# Fitting an antibody to the aromatic surface of RsfS

How can a binder cover exposed aromatic rings while still satisfying the polar groups among them? That is the problem posed by this site on ribosomal silencing factor RsfS from Atribacterota, where tyrosines and a histidine in a mostly helical stretch adjoin strands bearing nonpolar side chains and a glutamate.

Target sequence: MYLKSNAKKIAIFFAQALEEKKAKDIVILDIKRISIIADYFIISTAQSTTHLKTLSNTIIKKLKESNINRNLIYEGNANTGWVLLDCGDVVIHLFSEEKRNYYHLEYIWQEAKKITAW

Starting antibody Fv: VH: EVQLLQSGAELVRPGALVKLSCKASGFTITKYIMHWVKQRPEQGLEWFGWIFPKSGNTIYDPKFQGKASITADTSSNTAYLQLSSLTSEDTAVYYCAGRDVYEGGIAYWGQGTSVTVSS VL: DVLMTQTPLSLPVSLGDQASISCRSSQSLMVFYGFIGLEWYLQKPGQSPKLLIYKVSNRASGVPDRFSGSGSGTDFTLKISRVEAEDLGVYYCFQTSEGPETFGGGTKLEIK

Predicted starting complex, target first:
């Protein structure tokens, strides 16, 4: 309940953290009306494996430092070009450019409202 | 009715260039991932690559990069496969096929186009 | 590249028998949220391939319920509970979890 009212602000907070660390092509998808998986997806592109690790660690650190009442589940591997950070109602997908083009998540969820300015 | 109609058989010389077409009817290719699959005589299926016509994005098996060029023309609802520098190893049937972007398998297959490379 | 190994290469059966075809991948096919891009196709002589199963266990439209898919990780199975004459042909597994996408080598289902 209150998690849904806060989810958009948390998604924007994470997107801002990724932007600060120079992630490319950051998109927030509002999927809460088309799926039960989550309320928001954040999709972004890292420029290298090292950058992907940095982005992952930034999100983990920001969650710990910011009094946000979410648990985080880390899935995937920076070396494969895909990392998923599952914060429940906000899920962050970090991709290499190659993997982002291959999986094309924003086209799969094309009915979702996109938020590209915050 | 949903259909993928491929262009006719090709008999070509080594070193030639050929462009195969795959016209969709009953659906719009911008809602699909359009695959190309190769099958040499009496052999199995070999994935070549795909195009997502809505974005123009293409993915190739590295073995065929430089050999093949996959394109699409959304105005004619047609996908294309161009093969260059043909050799006898390119003698095969080439299938186009469509996958719904949202999910599902590759449900729609063309009838195949036979390409024969002979001197 | 993900190598897909099918066994057996040839599977002779009598009509009405159960048939089981194995497909093994060289690495896990699991992506996110339990998605596994494993599919099964049948190619009858002189025909284009036809989708049977997608996402391991989902039957495509029009596919009889005697076909079932199962598996996880690297090991996948297609079962036909009662083989009919129309089921004869070559079966291919196909992974679409990672590019380049790859077919198995095929299993020819044929009458003893």
């Amino acid at each position: 309940m209150y998690l849904k009212s806060n989810a958009k602000k948390i998604a924007i907070f994470f997107a801002q953290a990724l932007e600060e660390k120079k992630a490319k092509d950051i998109v927030i998808l509002d999927i809460k009306r088309i799926s039960i998986i989550a309320d928001y997806f954040i999709i972004s592109t890292a420029q290298s494996t090292t950058h992907l690790k940095t982005l992952s660690n930034t999100i983990i650190k920001k969650l710990k430092e910011s009094n946000i009442n979410r648990n985080l589940i880390y899935e995937g591997n920076a070396n494969t070009g895909w990392v998923l950070l599952d914060c429940g109602d906000v899920v962050i997908h970090l991709f290499s450019e190659e993997k982002r083009n291959y999986y094309h998540l924003e086209y799969i969820w094309q009915e979702a409202k996109k938020i590209t300015a915050w | 009715e949903v259909q993928l109609l491929q262009s006719g058989a090709e008999l070509v010389r080594p070193g030639a260039l050929v462009k195969l077409s795959c016209k969709a009817s009953g659906f719009t290719i911008t809602k699909y991932i359009m695959h190309w699959v190769k099958q040499r005589p009496e052999q199995g299926l070999e994935w070549f690559g795909w195009i997502f016509p809505k974005s123009g994005n293409t993915i190739y098996d590295p073995k065929f990069q430089g050999k093949a060029s996959i394109t699409a023309d959304t105005s004619s609802n047609t996908a294309y496969l161009q093969l260059s520098s043909l050799t006898s190893e390119d003698t095969a049937v080439y299938y186009c096929a469509g996958r719904d972007v949202y999910e599902g398998g590759i449900a729609y297959w063309g009838q195949g186009t036979s390409v024969t490379v002979s001197s | 590249d993900v190598l897909m190994t099918q066994t057996p290469l040839s599977l002779p059966v009598s009509l009405g028998d159960q048939a089981s075809i194995s497909c093994r991948s060289s690495q896990s096919l699991m992506v996110f949220y339990g998605f596994i891009g494993l599919e099964w196709y049948l190619q009858k002589p002189g025909q284009s391939p036809k989708l049977l199963i997608y996402k391991v266990s989902n039957r495509a439209s029009g596919v009889p319920d005697r076909f079932s898919g199962s598996g996880s990780g690297t090991d996948f199975t297609l079962k036909i509970s009662r083989v009919e004459a129309e089921d004869l042909g070559v079966y291919y597994c196909f992974q679409t979890s990672e590019g380049p996408e790859t077919f198995g080598g095929g299993t020819k289902l044929e009458i003893k």

Residues are numbered sequentially along each chain, and the antibody's are marked heavy or light. Every structure here, like every gain or loss, is a computational estimate rather than a measurement.

## 1. Light V31->Y + Y33->D

Problem: The starting antibody is our first working design. Does it benefit from light V31->Y + Y33->D in CDR-L1?

Solution: The mutant is a poorer predicted binder and cannot be placed reliably. Originally, light V31 rests on target Y103, and light Y33 on target I37 and L84. Aspartate probably suits those last two nonpolar residues badly.

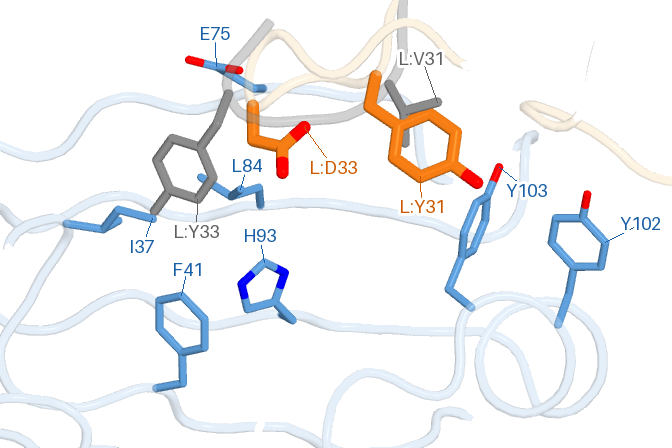
Light V31->Y + Y33->D overlaid on the earlier pose, with old side chains gray, new ones orange, and target residues including I37, L84 and Y103 blue. Throughout, dashed lines are the polar contacts of just the one model drawn; the description keeps to bonds found in a majority of the models.

## 2. Light Y33->N + E98->R

Problem: What about light Y33->N + E98->R, a neutral amide with a charge reversal in CDR-L3?

Solution: The pair is predicted to be damaging, and the pose is uncertain. Asparagine removes the ring covering target I37 and L84, while arginine may repel target K99, the salt-bridge partner of light E98.

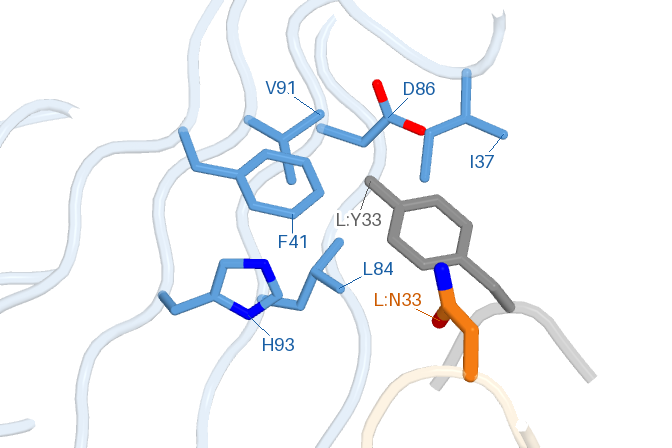
Light Y33->N near target I37, F41 and L84.

## 3. Heavy Y102->P + light S97->V

Problem: How do the two CDR3 loops respond to heavy Y102->P + light S97->V?

Solution: A poorer predicted binder results, with no dependable pose. Heavy Y102 lies against target I108 and Q110, hydrogen-bonding to the latter, and proline probably cannot reproduce this. Light S97 makes a backbone hydrogen bond to target Y103, which branched valine might disturb.

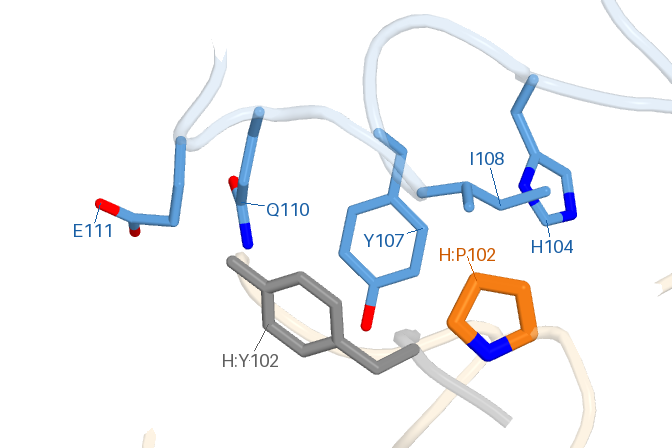
Heavy Y102->P near target Y107, I108 and Q110.

## 4. Heavy I33->D + light G99->A

Problem: What follows from heavy I33->D + light G99->A, adding a charge to CDR-H1 and a methyl to CDR-L3?

Solution: This mutant is a better predicted binder and becomes the working design. Where heavy I33 merely leans on target H104, aspartate forms a hydrogen bond, and heavy V101 now meets that histidine too. Light A99 packs against target Y102, which glycine only grazes. Either change could supply the gain.

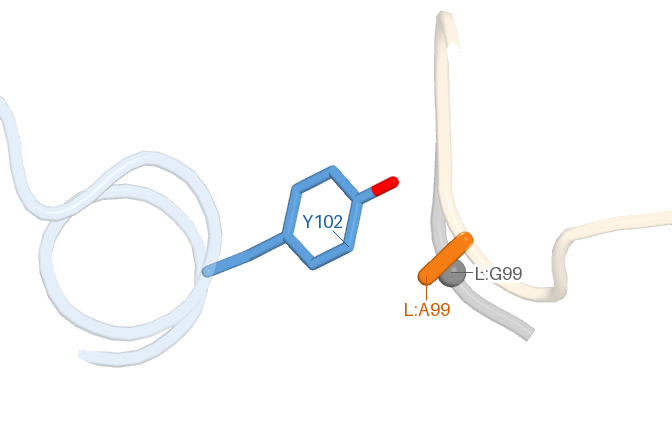
Light G99->A beside target Y102.

## 5. Heavy N57->S + light A99->L

Problem: Does heavy N57->S + light A99->L help, trimming CDR-H2 while enlarging CDR-L3?

Solution: It is predicted to be severely damaging, leaving the placement unresolved. Serine may be too short to keep asparagine's hydrogen bond to target N101, and leucine may overfill the space beside target Y102.

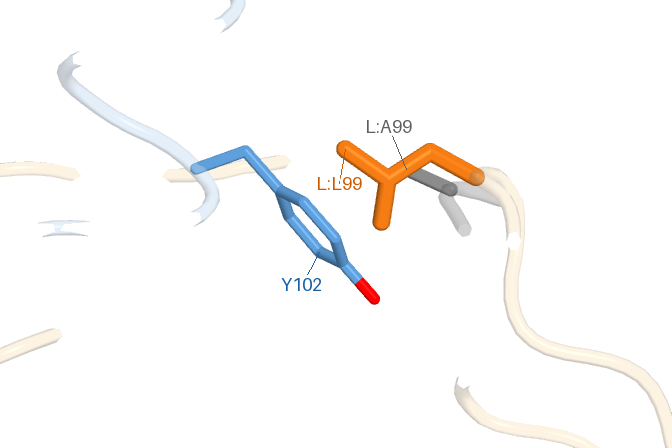
Light A99->L overlaid on the earlier pose beside target Y102.

## 6. Heavy F52->M + light S97->W

Problem: Heavy F52->M + light S97->W takes a ring from CDR-H2 and adds one to CDR-L3. With what effect?

Solution: The mutant is a far poorer predicted binder, without a trustworthy pose. Methionine lacks the flat face that heavy F52 offers target Y107, and tryptophan could crowd the backbone bond to target Y103.

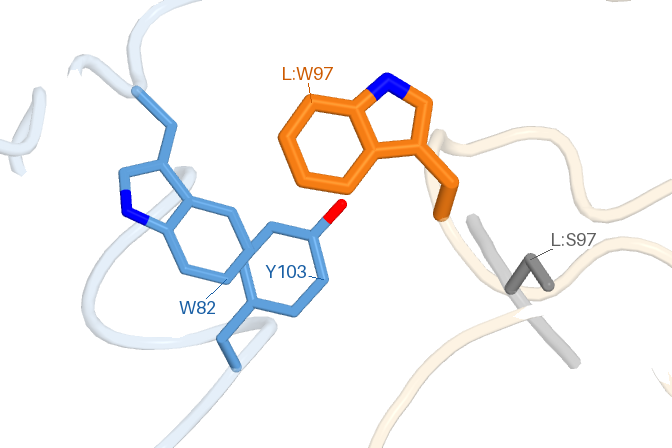
Light S97->W near target W82 and Y103.

## 7. Light S97->L + E98->Q

Problem: What happens when light S97->L + E98->Q makes CDR-L3 less polar?

Solution: These changes are predicted to be very damaging, and no clear pose emerges. In the working design, light E98 only brushes target Y102 and Y103, so suspicion falls more on leucine's bulk near the backbone bond to target Y103, though neither change is isolated.

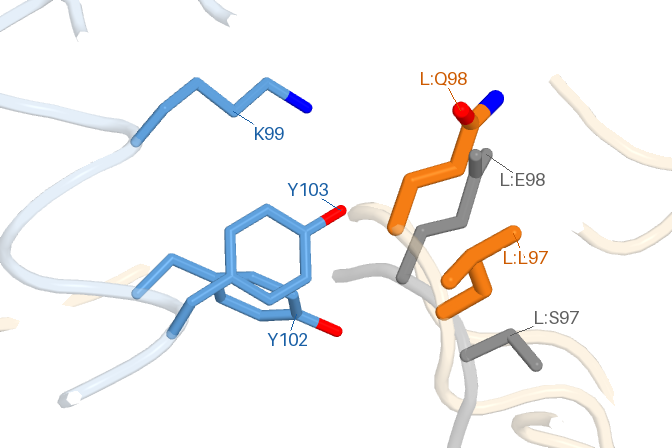
Light S97->L + E98->Q near target K99, Y102 and Y103.

## 8. Light F32->P + Y33->F

Problem: How does CDR-L1 fare with light F32->P + Y33->F, which removes a ring and a hydroxyl?

Solution: The result is a far better predicted binder, and both changes join the working design. Light F33 keeps tyrosine's contacts with target I37 and L84, adds target F41, W82 and H93, and makes a backbone hydrogen bond to target E75. Losing the hydroxyl plausibly lets the ring settle into this largely nonpolar patch.

Light P32 still touches target E75, W82 and L84, though no longer G76, and may stiffen the loop. The pair succeeds even though heavy N57 loses its hydrogen bond to target N101.

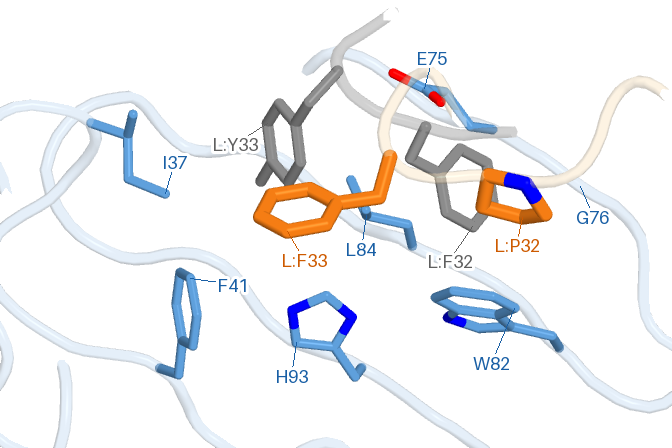
Light F32->P + Y33->F among target I37, F41, E75, W82, L84 and H93.

## 9. Heavy Y102->W + light F33->R

Problem: What comes of the larger ring and the positive charge in heavy Y102->W + light F33->R?

Solution: This is a much poorer predicted binder, of uncertain placement. Arginine would bring charge into the patch around target F41 and L84, where shedding water is probably costly. Tryptophan may also forfeit tyrosine's hydrogen bond to target Q110.

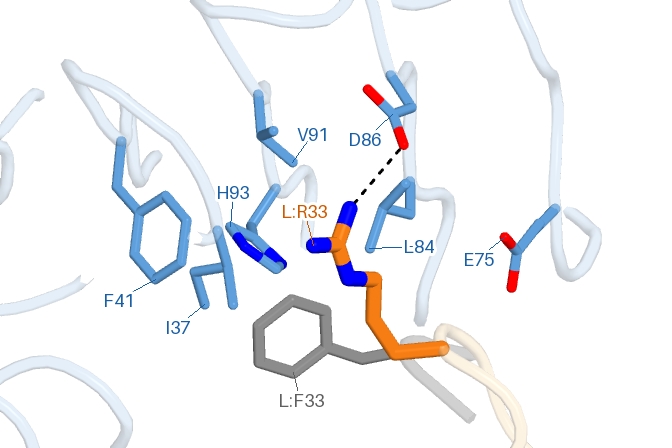
Light F33->R near target I37, F41 and L84.

## 10. Heavy F52->Y + light S97->T

Problem: Heavy F52->Y + light S97->T adds a hydroxyl and a methyl. Does that matter?

Solution: Together they are predicted to be highly damaging. Yet heavy Y52 still meets target Y107, and light T97 keeps the backbone bond to target Y103. The contacts do not explain this loss.

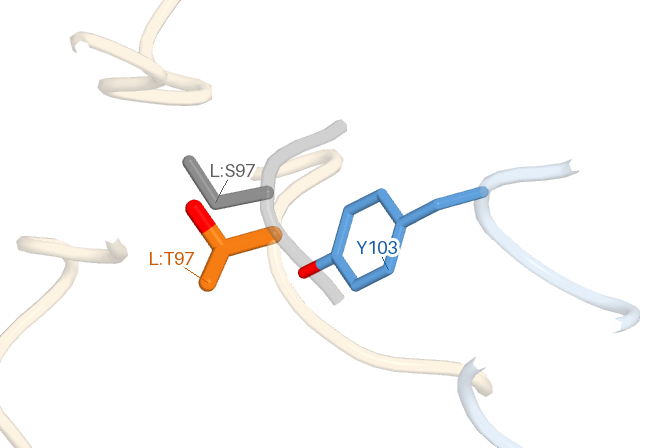
Light S97->T beside target Y103.

## 11. Heavy F52->W + light S97->F

Problem: What if the same positions take large aromatics, heavy F52->W + light S97->F?

Solution: The mutant is a far poorer predicted binder and finds no reliable pose. Crowding at the existing contacts with target Y107 and Y103 is possible, but cannot be confirmed.

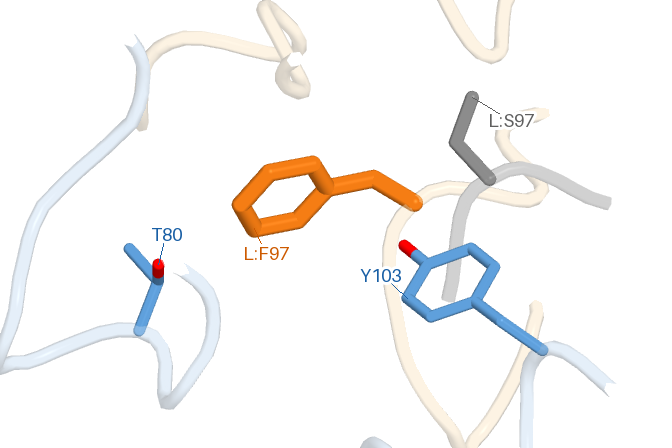
Light S97->F near target T80 and Y103.

## 12. Heavy F52->I + light E101->Y

Problem: How does heavy F52->I + light E101->Y affect CDR-H2 and CDR-L3?

Solution: The combination is predicted to be strongly damaging, and the antibody shifts. Light E101 hydrogen-bonds to target Y102, whereas its replacement engages target E98 and K99. Heavy I52 sits at target E97 and E98 instead of Y107. Heavy W50 loses target Y102 and H104, and heavy D33 trades its histidine bond for a probably repulsive position near target E98.

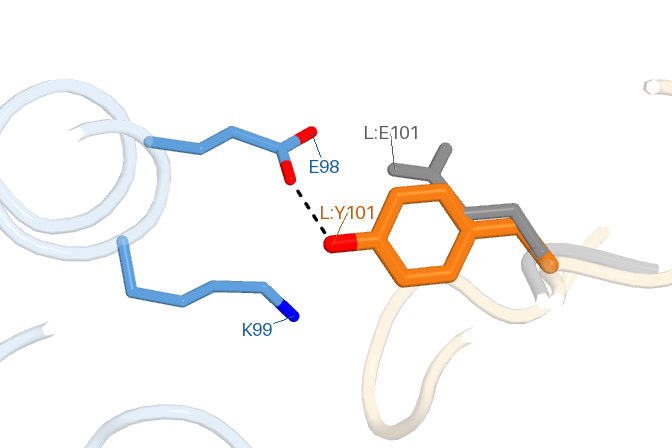
Light E101->Y near target E98 and K99, with the earlier binder overlaid on the mutant's pose.

## 13. Light F33->M + E98->M

Problem: What do two flexible, nonpolar side chains do in light F33->M + E98->M?

Solution: They give a much poorer predicted binder with no settled pose. Light E98 makes only glancing contact, so losing the ring against target F41, W82 and L84 seems the likelier cause. Shape may matter here as well as oiliness.

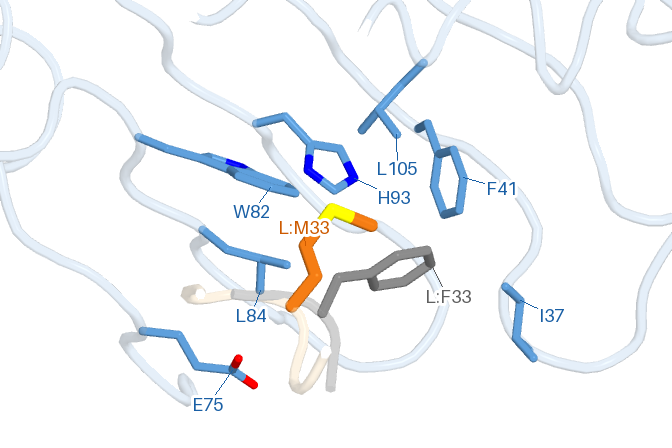
Light F33->M overlaid on the earlier pose near target F41, W82 and L84.

## 14. Heavy W50->F + light A99->M

Problem: Heavy W50->F + light A99->M shrinks a CDR-H2 residue and lengthens one in CDR-L3. What is the net result?

Solution: The exchange is predicted to be severely damaging, and the pose is doubtful. Both original residues press on target Y102, with heavy W50 also reaching target H104. Phenylalanine may not span the two, while methionine, like leucine earlier, may be too large.

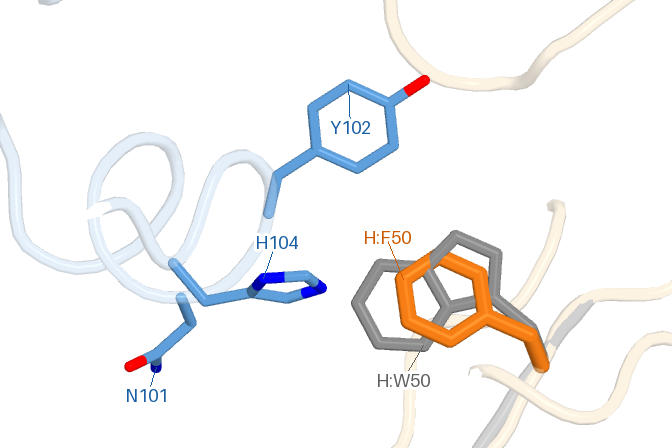
Heavy W50->F overlaid on the earlier pose near target N101, Y102 and H104.

## 15. Heavy N57->I + Y102->L

Problem: What happens when heavy N57->I + Y102->L makes two side chains aliphatic?

Solution: The pair is predicted to be advantageous and enters the working design. Heavy I57 preserves the packing on target N101, where asparagine's hydrogen bond is already gone. Heavy L102 leaves target Q110 but keeps target I108 and gains Y107.

Heavy K54 also gives up its bond to target Q110, replacing heavy S55 against target Y107, while heavy D33 and F52 gain packing on target H104. This added packing apparently outweighs the lost hydrogen bonds.

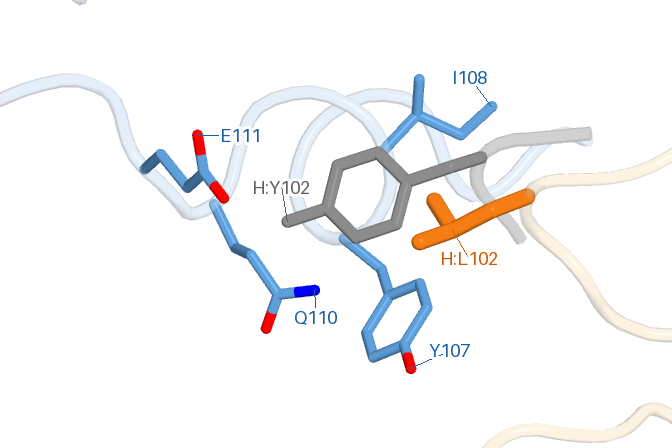
Heavy Y102->L near target Y107, I108 and Q110.

## 16. Light T96->Y + E98->F

Problem: Does CDR-L3 profit from the rings of light T96->Y + E98->F?

Solution: A far poorer predicted binder emerges, with no secure placement. Light E98 hardly engages the target, but light T96 makes a backbone hydrogen bond to target Y102, which bulk at either position could displace.

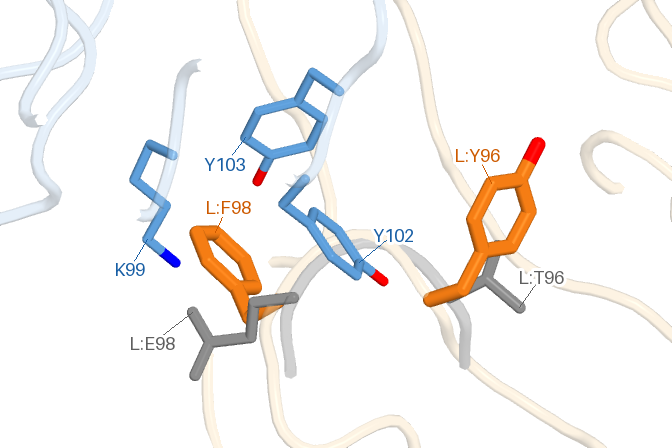
Light T96->Y + E98->F overlaid on the earlier pose near target K99, Y102 and Y103.

## 17. Heavy D33->N + F52->D

Problem: What if heavy D33->N + F52->D moves a negative charge from CDR-H1 to CDR-H2?

Solution: The move is predicted to be very damaging. Heavy N33 only skims target H104, without aspartate's hydrogen bond. Heavy D52 keeps target H104 but loses Y107, as do heavy K54 and V101 in the case of that tyrosine, although heavy S55 regains it. A looser hold on both rings probably explains the decline.

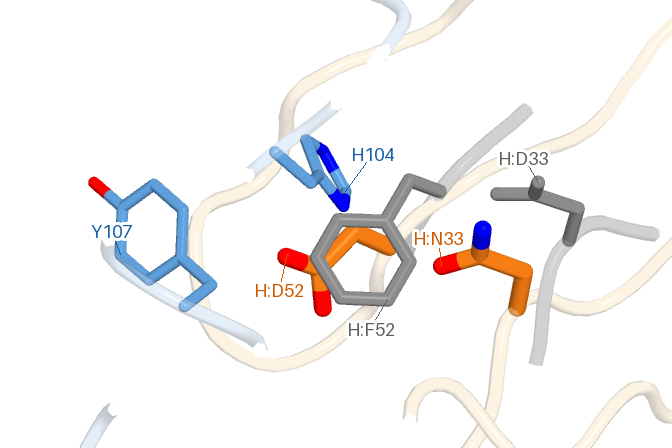
Heavy D33->N + F52->D near target H104 and Y107.

## What this target wants

The best design combines mutants 4, 8 and 15: heavy I33->D + N57->I + Y102->L and light F32->P + Y33->F + G99->A. It is a far better predicted binder than the start, with a confidently modelled interface.

Final sequence: VH: EVQLLQSGAELVRPGALVKLSCKASGFTITKYDMHWVKQRPEQGLEWFGWIFPKSGITIYDPKFQGKASITADTSSNTAYLQLSSLTSEDTAVYYCAGRDVLEGGIAYWGQGTSVTVSS VL: DVLMTQTPLSLPVSLGDQASISCRSSQSLMVPFGFIGLEWYLQKPGQSPKLLIYKVSNRASGVPDRFSGSGSGTDFTLKISRVEAEDLGVYYCFQTSEAPETFGGGTKLEIK

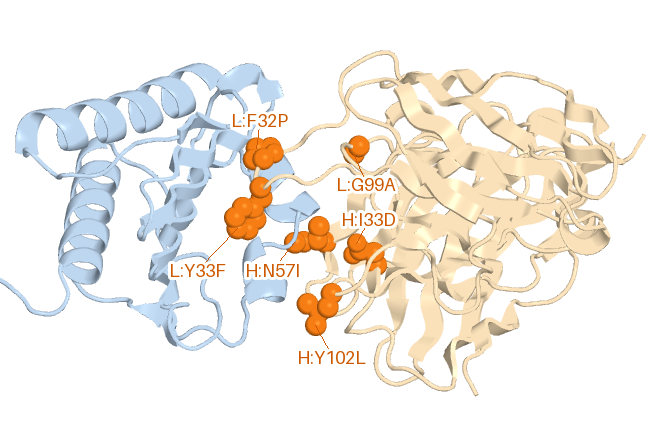
The final complex, with the target pale blue, the antibody pale orange and changed side chains as orange spheres.

On the strands, the predictions favor a nonpolar ring, light F33, against target F41 and L84, with compact light P32 beside target W82. Around target Y102 and Y103 they favor small residues, light T96, S97 and A99, along with a hydrogen bond from light E101.

Target H104 is best served in these models by an acceptor, heavy D33, and the rings of heavy W50 and F52. Aliphatic heavy L102 suits target Y107 and I108, as heavy I57 suits target N101.

The predictions discourage polar or flexible side chains at light 33, extra bulk across light 96 to 99, and replacing heavy F52. Because every change comes paired with another, each of these single-position preferences remains an inference.